# A minibinder against a Pseudomonas Arm DNA-binding domain-containing protein

An arginine projects from a strand of the target, an Arm DNA-binding domain-containing protein from Pseudomonas, and meets both acidic and aromatic side chains of a 64-residue helical minibinder. A model predicts all structures and binding effects described here, and none has been tested in an assay.

Target sequence: MKTKITLKLISGLEPGTKAYRVHDTQQPGLFIRVLPSGHMSYMVTWARNKNVTLGRVGKMTLDQARREVARYLAEAHEHGEPLAVTSGRRDATIPTLEAFLDDHFEPWALGHHKDGENGLRAIRHSFAELLPLRLDEIDARRIEKLRSCWLESGLAPTTANRNLVRLKGALSRAVEWGCLRFTRL

Starting binder: DEERFAREALEFLLSFKDESPDMREFALNQALDQVDNLFGDEDEDIVNDLFIRVEAAQAYVNSL

Modelled complex:
Amino acid sequence: MKTKITLKLISGLEPGTKAYRVHDTQQPGLFIRVLPSGHMSYMVTWARNKNVTLGRVGKMTLDQARREVARYLAEAHEHGEPLAVTSGRRDATIPTLEAFLDDHFEPWALGHHKDGENGLRAIRHSFAELLPLRLDEIDARRIEKLRSCWLESGLAPTTANRNLVRLKGALSRAVEWGCLRFTRL
Amino acid sequence: DEERFAREALEFLLSFKDESPDMREFALNQALDQVDNLFGDEDEDIVNDLFIRVEAAQAYVNSL
């Protein structure tokens, strides 16, 4: 549905059997996402399948949502995506490898893998130099240097490969859940 | 794959179980946005089922 969003319109929105969207004609790129549960959020879209929640209806005002959309779209036009998406992941919300492992990956690994604790211990040991780095600072160049050092020290290639597979799996998880925009491996 | 996503959404939301209410809401919003962004081209019924499952997962986590 596409209409000028007003406070009266918002107060009359009701959940349907399916999720639906109300696109604002006053601020292109703004919509309200209404879930069957009654959960309503202000959203910005700047391209197909590029959507971000700005805030919950009732916590964020309509005027705030319109200003945020205008800012996000200007940034997306200039940079390909809003700076809050990119910068937040890099500067404010992108964890270090250590923080990600401790706060997010360890609970998942222990609940789903028989050998999860051993795999996590191996990552922490083998990649100790990377633990203080933010996830977006870990790239193929750093990994190639580390692999070379391992092989020169006598580590078996199969062990080096196993450790790398574990790290790549952890980073792929971080990408899927928004802790990292993309892996550089 | 919808089943893998739903399982991973639960795991992600669980990883925030001891965080502040604001951080748990942030995690919920991230999971909901991923439904839109990863499954936006799928059948409407699939997308709607995933929204419902993500919110059900959050309700379970909040009950712990």
């Amino acid at each position: 549905m596409k209409t000028k969003i007003t406070l009266k319109l918002i107060s009359g929105l009701e959940p349907g059997t399916k999720a639906y969207r109300v696109h604002d004609t006053q601020q292109p790129g703004l919509f309200i996402r209404v879930l069957p549960s009654g959960h309503m959020s202000y959203m910005v879209t700047w391209a197909r399948n590029k959507n971000v929640t700005l805030g919950r209806v009732g916590k964020m005002t309509l005027d705030q949502a319109r200003r945020e959309v205008a800012r996000y779209l200007a940034e997306a036009h200039e940079h390909g995506e809003p700076l809050a998406v990119t910068s937040g992941r890099r500067d404010a919300t992108i964890p270090t490898l250590e923080a990600f492992l401790d706060d997010h990956f360890e609970p998942w690994a222990l609940g789903h893998h028989k050998d999860g604790e051993n795999g996590l211990r191996a990552i922490r040991h083998s990649f100790a130099e990377l633990l203080p780095l933010r996830l977006d600072e870990i790239d193929a160049r750093r990994i190639e240097k580390l692999r070379s050092c391992w092989l020169e020290s006598g580590l078996a290639p199969t062990t080096a490969n196993r450790n790398l597979v574990r790290l790549k799996g952890a980073l792929s998880r971080a990408v899927e859940w928004g802790c990292l925009r993309f892996t550089r491996l | 794959d919808e089943e893998r996503f739903a399982r991973e959404a639960l795991e992600f939301l669980l990883s925030f179980k001891d965080e502040s209410p604001d951080m748990r809401e942030f995690a919920l919003n991230q999971a909901l946005d991923q439904v839109d962004n990863l499954f936006g081209d799928e059948d409407e019924d699939i997308v709607n089922d995933l929204f419902i499952r993500v919110e059900a997962a959050q309700a379970y986590v909040n009950s712990l």

This arginine, target Arg33, lies among other basic residues and beside hydrophobic Leu35. Binder helices 2 and 3 and their connecting loop cover the site. Each step makes replacements in the binder and is compared with the running best, initially the starting design.

## The acidic face of the binder

Step 1 is Gln30Phe+Asp33Tyr, in helix 2. Gln30 has no stable partner, whereas Asp33 forms a salt bridge with target Arg33, rests against Val52 and hydrogen-bonds to Thr53. Computed binding goes down sharply. The variant cannot be placed reliably on the target. Loss of the small, charged aspartate is a likely cause, although the replacements are not tested separately.

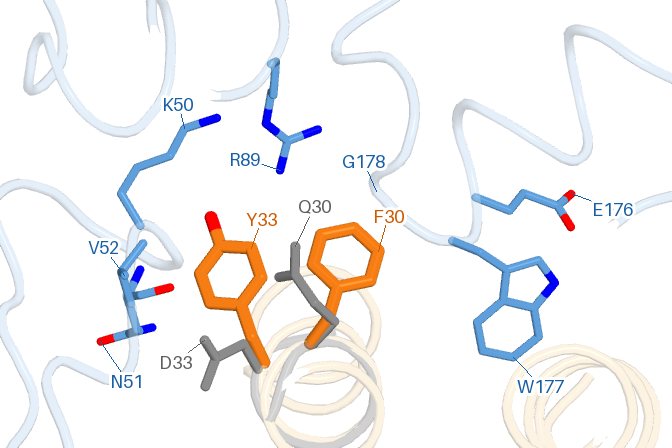
Gln30Phe+Asp33Tyr laid onto the earlier pose, with old side chains gray, new ones orange and target residues, including Lys50, Asn51 and Val52, blue. Here and below, any dashes link polar atoms that lie close in one sampled model; only those that persist from model to model count as bonds in the text.

Step 2, Glu11Lys+Asp41Tyr, changes a helix 1 residue with no lasting contact and the loop aspartate that pairs with target Arg48 and hydrogen-bonds to Asn49. Computed binding falls a long way. Tyr41 only leans on target Asn49, the binder shifts, and its Asn37 loses packing against target Asn49 and Asn51. A neutral ring probably cannot substitute for the charge pair.

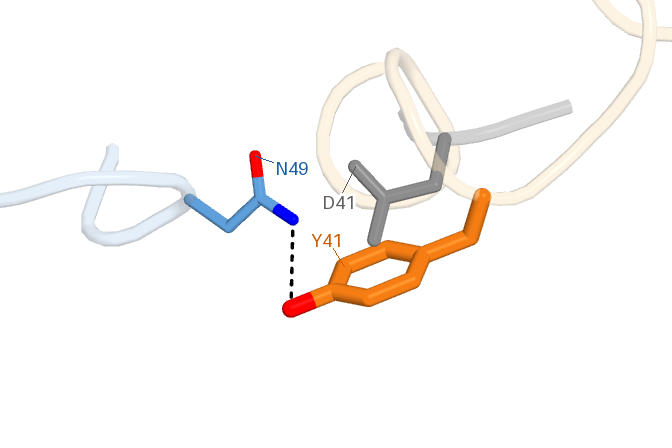
Asp41Tyr beside target Asn49, with the old binder laid onto the new pose.

In step 3, Glu25Val+Asp41Glu alters the helix 2 partner of target Lys59 and the loop partner of target Arg48. The result is a large drop in computed binding. In a shifted pose, Glu41 retains the loop's salt bridge and hydrogen bond, while Val25 holds no contact. The missing bridge to Lys59 may be responsible, though the longer loop side chain could also contribute.

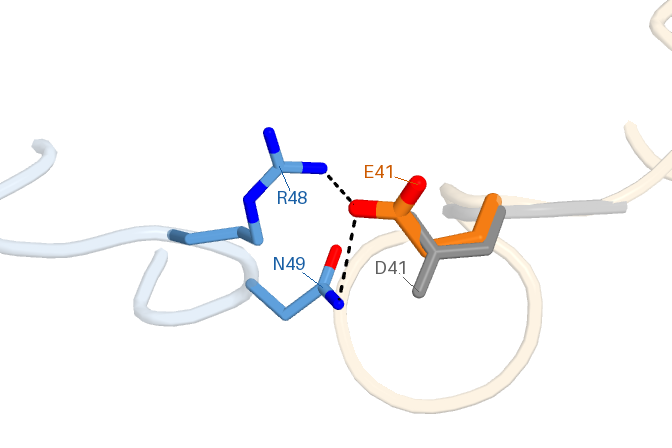
Asp41Glu with target Arg48 and Asn49, the old binder overlaid on the new pose.

Step 4 combines Glu25Ile+Glu44Asp. Glu25 pairs with target Lys59, and Glu44, in helix 3, lies against target Lys18. Computed binding goes down. The binder moves, and neither new residue keeps a stable contact, plausibly because isoleucine lacks the charge and aspartate lacks the reach.

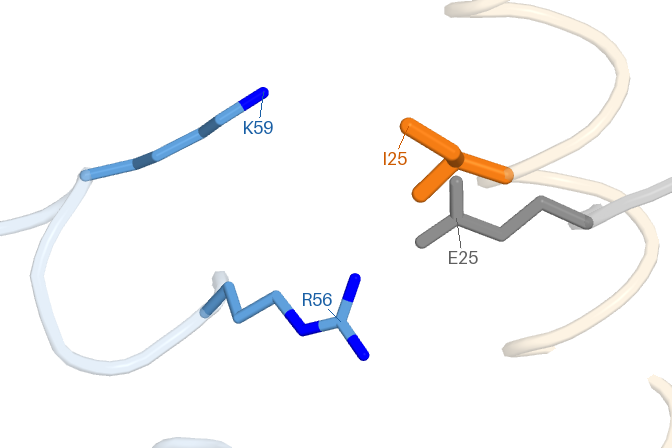
Glu25Ile with target Arg56 and Lys59.

Step 5, Asp33Glu+Glu55Asn, replaces the aspartate that meets target Arg33, Val52 and Thr53, along with a helix 3 glutamate that touches target Leu35 and hydrogen-bonds to Ser37. Computed binding goes down steeply, and no dependable pose emerges. Glutamate preserves the charge, so binder position 33 may also require aspartate's short length, but the change at 55 could share the blame.

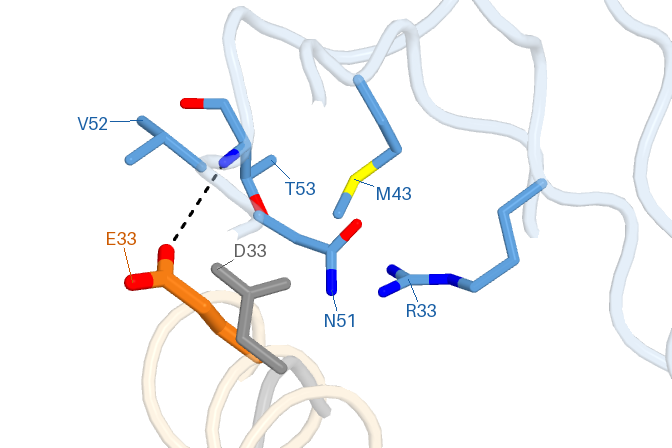
Asp33Glu among target Arg33, Met43, Asn51, Val52 and Thr53.

## The Leu35 patch of the target and helix 1 of the binder

Step 6 is Leu32Val+Asp45Ser. Leu32, in helix 2, sits against target Leu35, and Asp45, in helix 3, forms a salt bridge with target Lys18. Computed binding drops by a wide margin. Val32 still meets target Leu35 and adds Arg33, but Ser45 has no partner. Binder Asp22 gains a bridge to target Lys59, while binder Asp33 loses its packing against target Thr53. The lost charge pair and looser seating of helix 2 are both plausible causes.

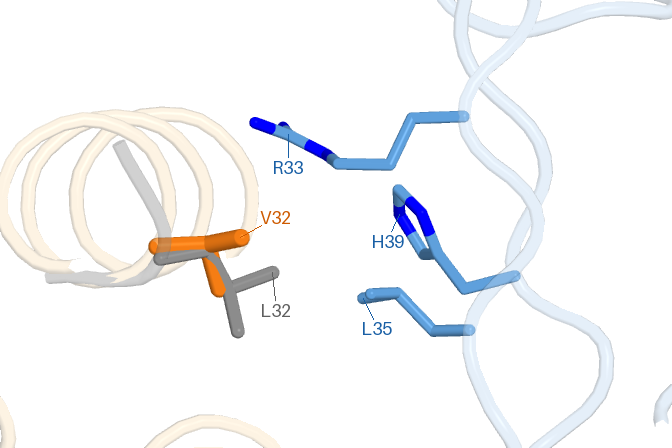
Leu32Val with target Arg33, Leu35 and His39.

Step 7, Ala9Ile+Glu11Thr, changes helix 1 residues that have no persistent target contact. Computed binding stays about level. Neither new residue engages the target, although a shift brings binder Asp22 to target Lys59 and binder Leu32 to target Arg33. Additional contacts evidently need not improve the prediction.

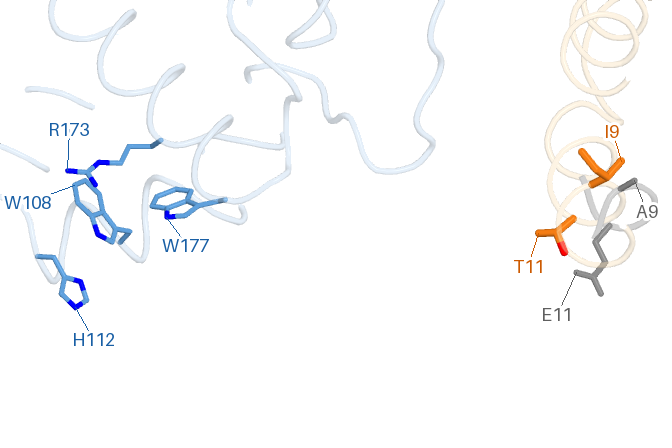
Ala9Ile+Glu11Thr with target Trp108, His112, Arg173 and Trp177.

Step 8 introduces Asn48Gln+Glu55Ser in helix 3. Asn48 touches target Lys18 and hydrogen-bonds to the Ala19 backbone, while Glu55 meets target Leu35 and Ser37. Here computed binding goes down. Gln48 preserves the asparagine's contacts and also lies against Ala19, but Ser55 only grazes Leu35. The pose shifts, with the same gains elsewhere as in step 7. The lost hydrogen bond to Ser37 is a likely cost.

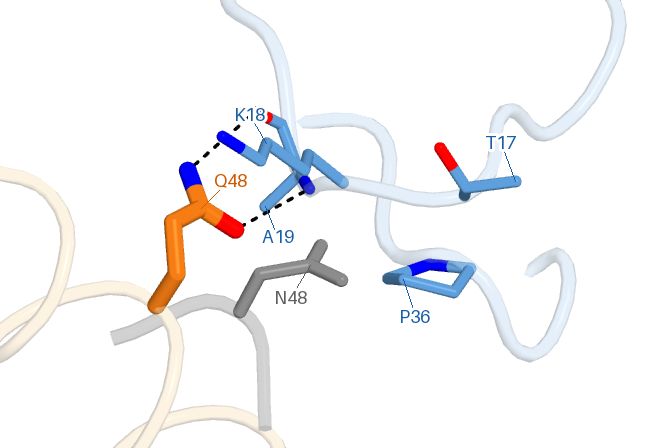
Asn48Gln with target Thr17, Lys18, Ala19 and Pro36.

In step 9, Glu44Arg+Glu55Val removes the glutamate beside target Lys18 and the one beside target Leu35 and Ser37. Computed binding declines. Arg44 merely brushes target Ala19, and Val55 scarcely reaches Leu35 and Ser37. A positive charge probably suits the lysine's surroundings poorly, and valine has no side-chain group for hydrogen bonding.

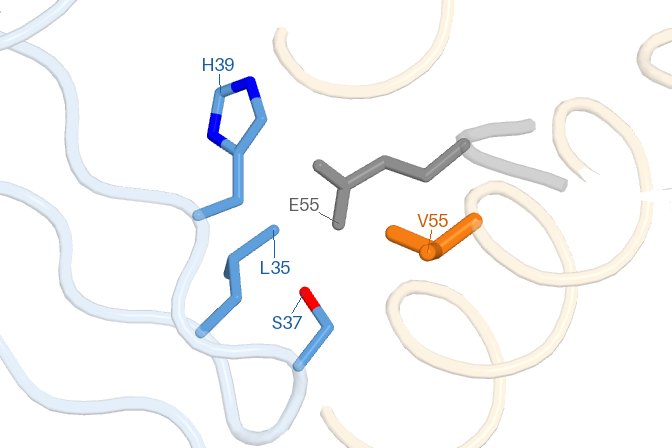
Glu55Val with target Leu35, Ser37 and His39.

Step 10, Ala9Ser+Leu32Tyr, replaces an alanine without a stable contact and the leucine facing target Leu35. Computed binding goes down. Ser9 stays unengaged, while Tyr32 touches target Leu35 and His39 in an altered pose. Together with step 6, this suggests that leucine fits better than a smaller or larger side chain, though neither step isolates it.

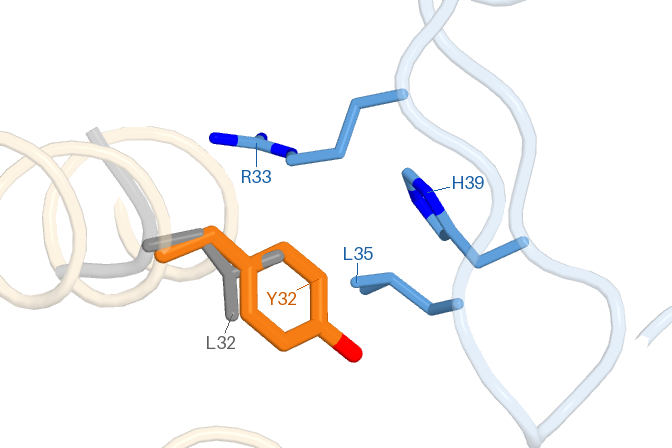
Leu32Tyr with target Arg33, Leu35 and His39.

Step 11 is Glu8Arg+Glu11Asp, at helix 1 positions with no lasting target contact. Computed binding goes up, and this variant becomes the running best. The pose shifts, but neither new residue finds a stable partner on the target, so the contacts do not explain the gain.

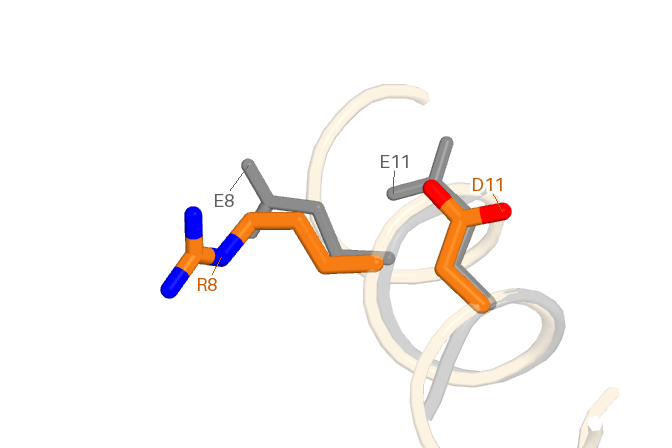
Glu8Arg+Glu11Asp, with the old binder laid onto the new pose and no target residue near enough to draw.

## Helix 3 and its neighboring target loops

Step 12 adds Glu19Leu+Phe51Leu. Glu19 is a loop residue without a target partner, whereas Phe51, in helix 3, spans target Ala19, Arg33 and Leu35. Computed binding falls. Leu19 remains unengaged, and Leu51 retains only Leu35. As the binder moves, its Ile52 meets target Pro36 and its Glu44 leaves target Lys18. Leucine probably covers this surface less fully than the phenyl ring.

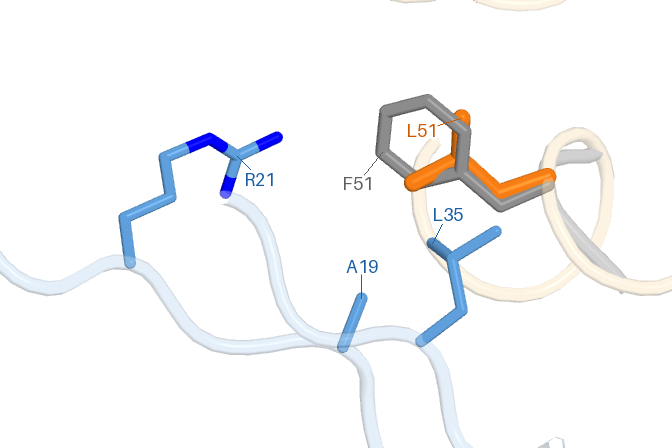
Phe51Leu with target Ala19, Arg21 and Leu35, the old binder overlaid on the new pose.

Step 13, Gln30Asn+Asn48Thr, changes an unengaged helix 2 glutamine and the asparagine that contacts target Lys18 and the Ala19 backbone. Computed binding goes up, and both replacements join the running best. Asn30 has no stable contact, while Thr48 keeps the old interactions and adds target Pro36. In the shifted pose, binder Glu44 forms a salt bridge with Lys18, and binder Phe12 and Gln34 reach target Leu185. Threonine's hydroxyl and methyl groups may suit a spot between backbone and proline, but the credit belongs to the pair.

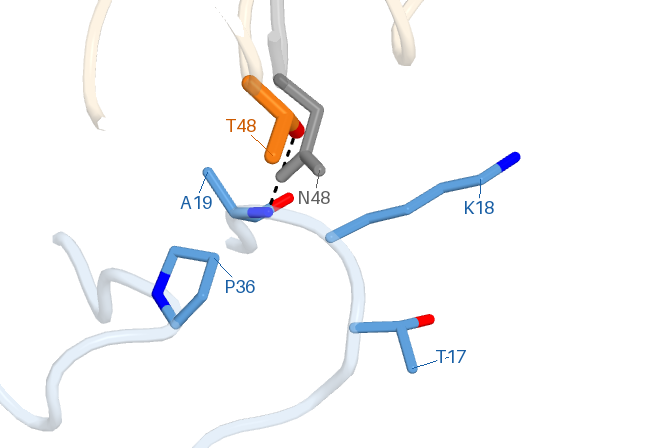
Asn48Thr with target Thr17, Lys18, Ala19 and Pro36.

## Helix 2 and the target strands

Step 14 is Ala9Ser+Glu25Arg. Ala9 now lightly touches target Leu185, and Glu25 still pairs with target Lys59. Computed binding goes down sharply. Ser9 has no contact, Arg25 places a positive charge near Lys59, and the displaced binder loses the Leu185 contacts of its Phe12 and Gln34. Exchanging attraction for repulsion is the likely cause, consistent with the losses that accompany valine and isoleucine at position 25.

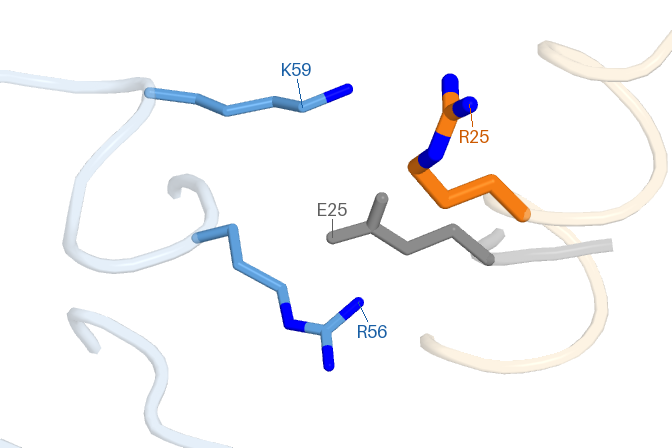
Glu25Arg with target Arg56 and Lys59.

Step 15 makes Asp36Leu+Asp41Leu. Asp36, in helix 2, bridges target Arg21 and Arg33 and touches Asn51, while Asp41 engages target Arg48 and Asn49. A large fall in computed binding follows. Leu36 rests against target Phe31 and Asn51, and Leu41 against Arg48. The pose shifts, separating binder Glu25 from target Lys59 and binder Phe12 and Gln34 from target Leu185. Hydrophobic contact seems a poor substitute for charge pairing among these arginines.

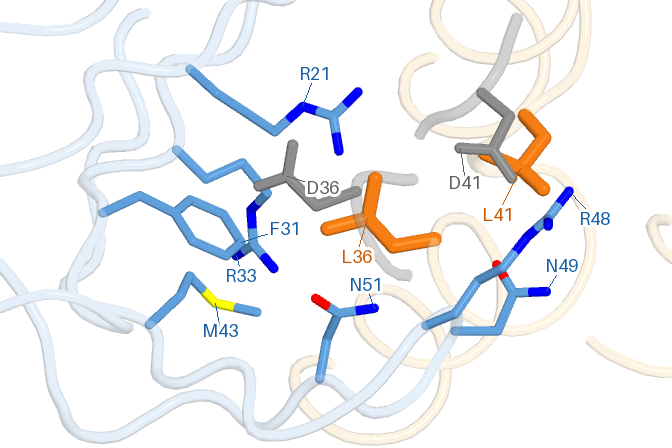
Asp36Leu+Asp41Leu with target residues including Arg21, Phe31, Arg33, Arg48 and Asn51.

Step 16, Leu28Phe+Phe51His, replaces a helix 2 leucine that grazes target His39 and the ring covering target Ala19, Arg33 and Leu35. Computed binding is essentially unchanged, so the running best stands. His51 keeps only Leu35, but Phe28 settles against His39 and binder Leu32 reaches target Arg33. These gains may offset the reduced coverage at position 51.

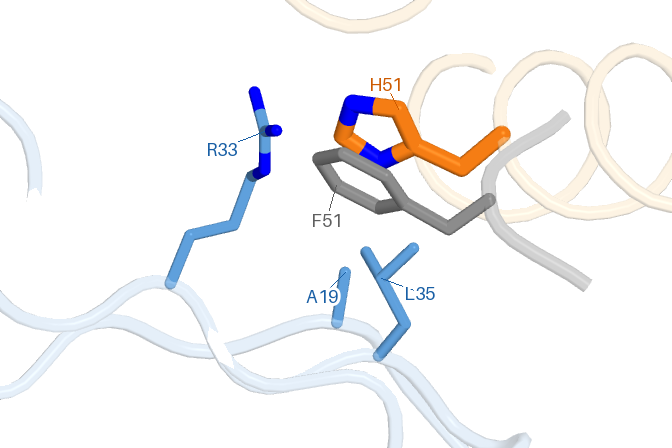
Phe51His with target Ala19, Arg33 and Leu35.

## The whole interface

The overall best comes from step 13 and carries Glu8Arg+Glu11Asp+Gln30Asn+Asn48Thr. Its computed binding is far above that of the start. In its confidently predicted interface, helix 1 also participates, with binder Phe5 against target Leu185 and binder Phe12 against target Arg184 and Leu185.

Final binder: DEERFARRALDFLLSFKDESPDMREFALNNALDQVDNLFGDEDEDIVTDLFIRVEAAQAYVNSL

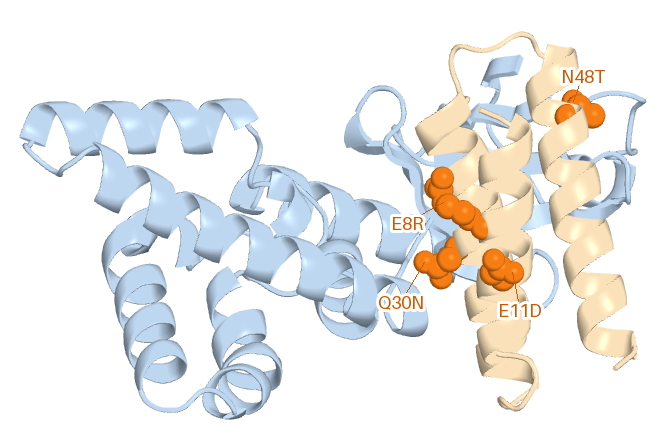
The whole final complex, with the target pale blue, the binder pale orange and side chains that differ from the start as orange spheres.

Because replacements come in pairs, preferences at single positions remain inferences. The predictions favor an acidic binder face: Glu25 for target Lys59, Asp33 for target Arg33 and Thr53, Asp36 for target Arg21 and Arg33, Asp41 for target Arg48, and Glu44 and Asp45 for target Lys18. Around target Leu35, they favor a medium-sized hydrophobic Leu32, a broad Phe51 ring and a Glu55 long enough to hydrogen-bond to target Ser37. Binder position 48 suits a compact hydrogen-bonding residue such as threonine.

The predictions argue against neutralizing or reversing the interface acids, changing their length, or resizing binder Leu32. Binder positions without direct contacts, such as 8, 11 and 30, appear to leave more room for variation.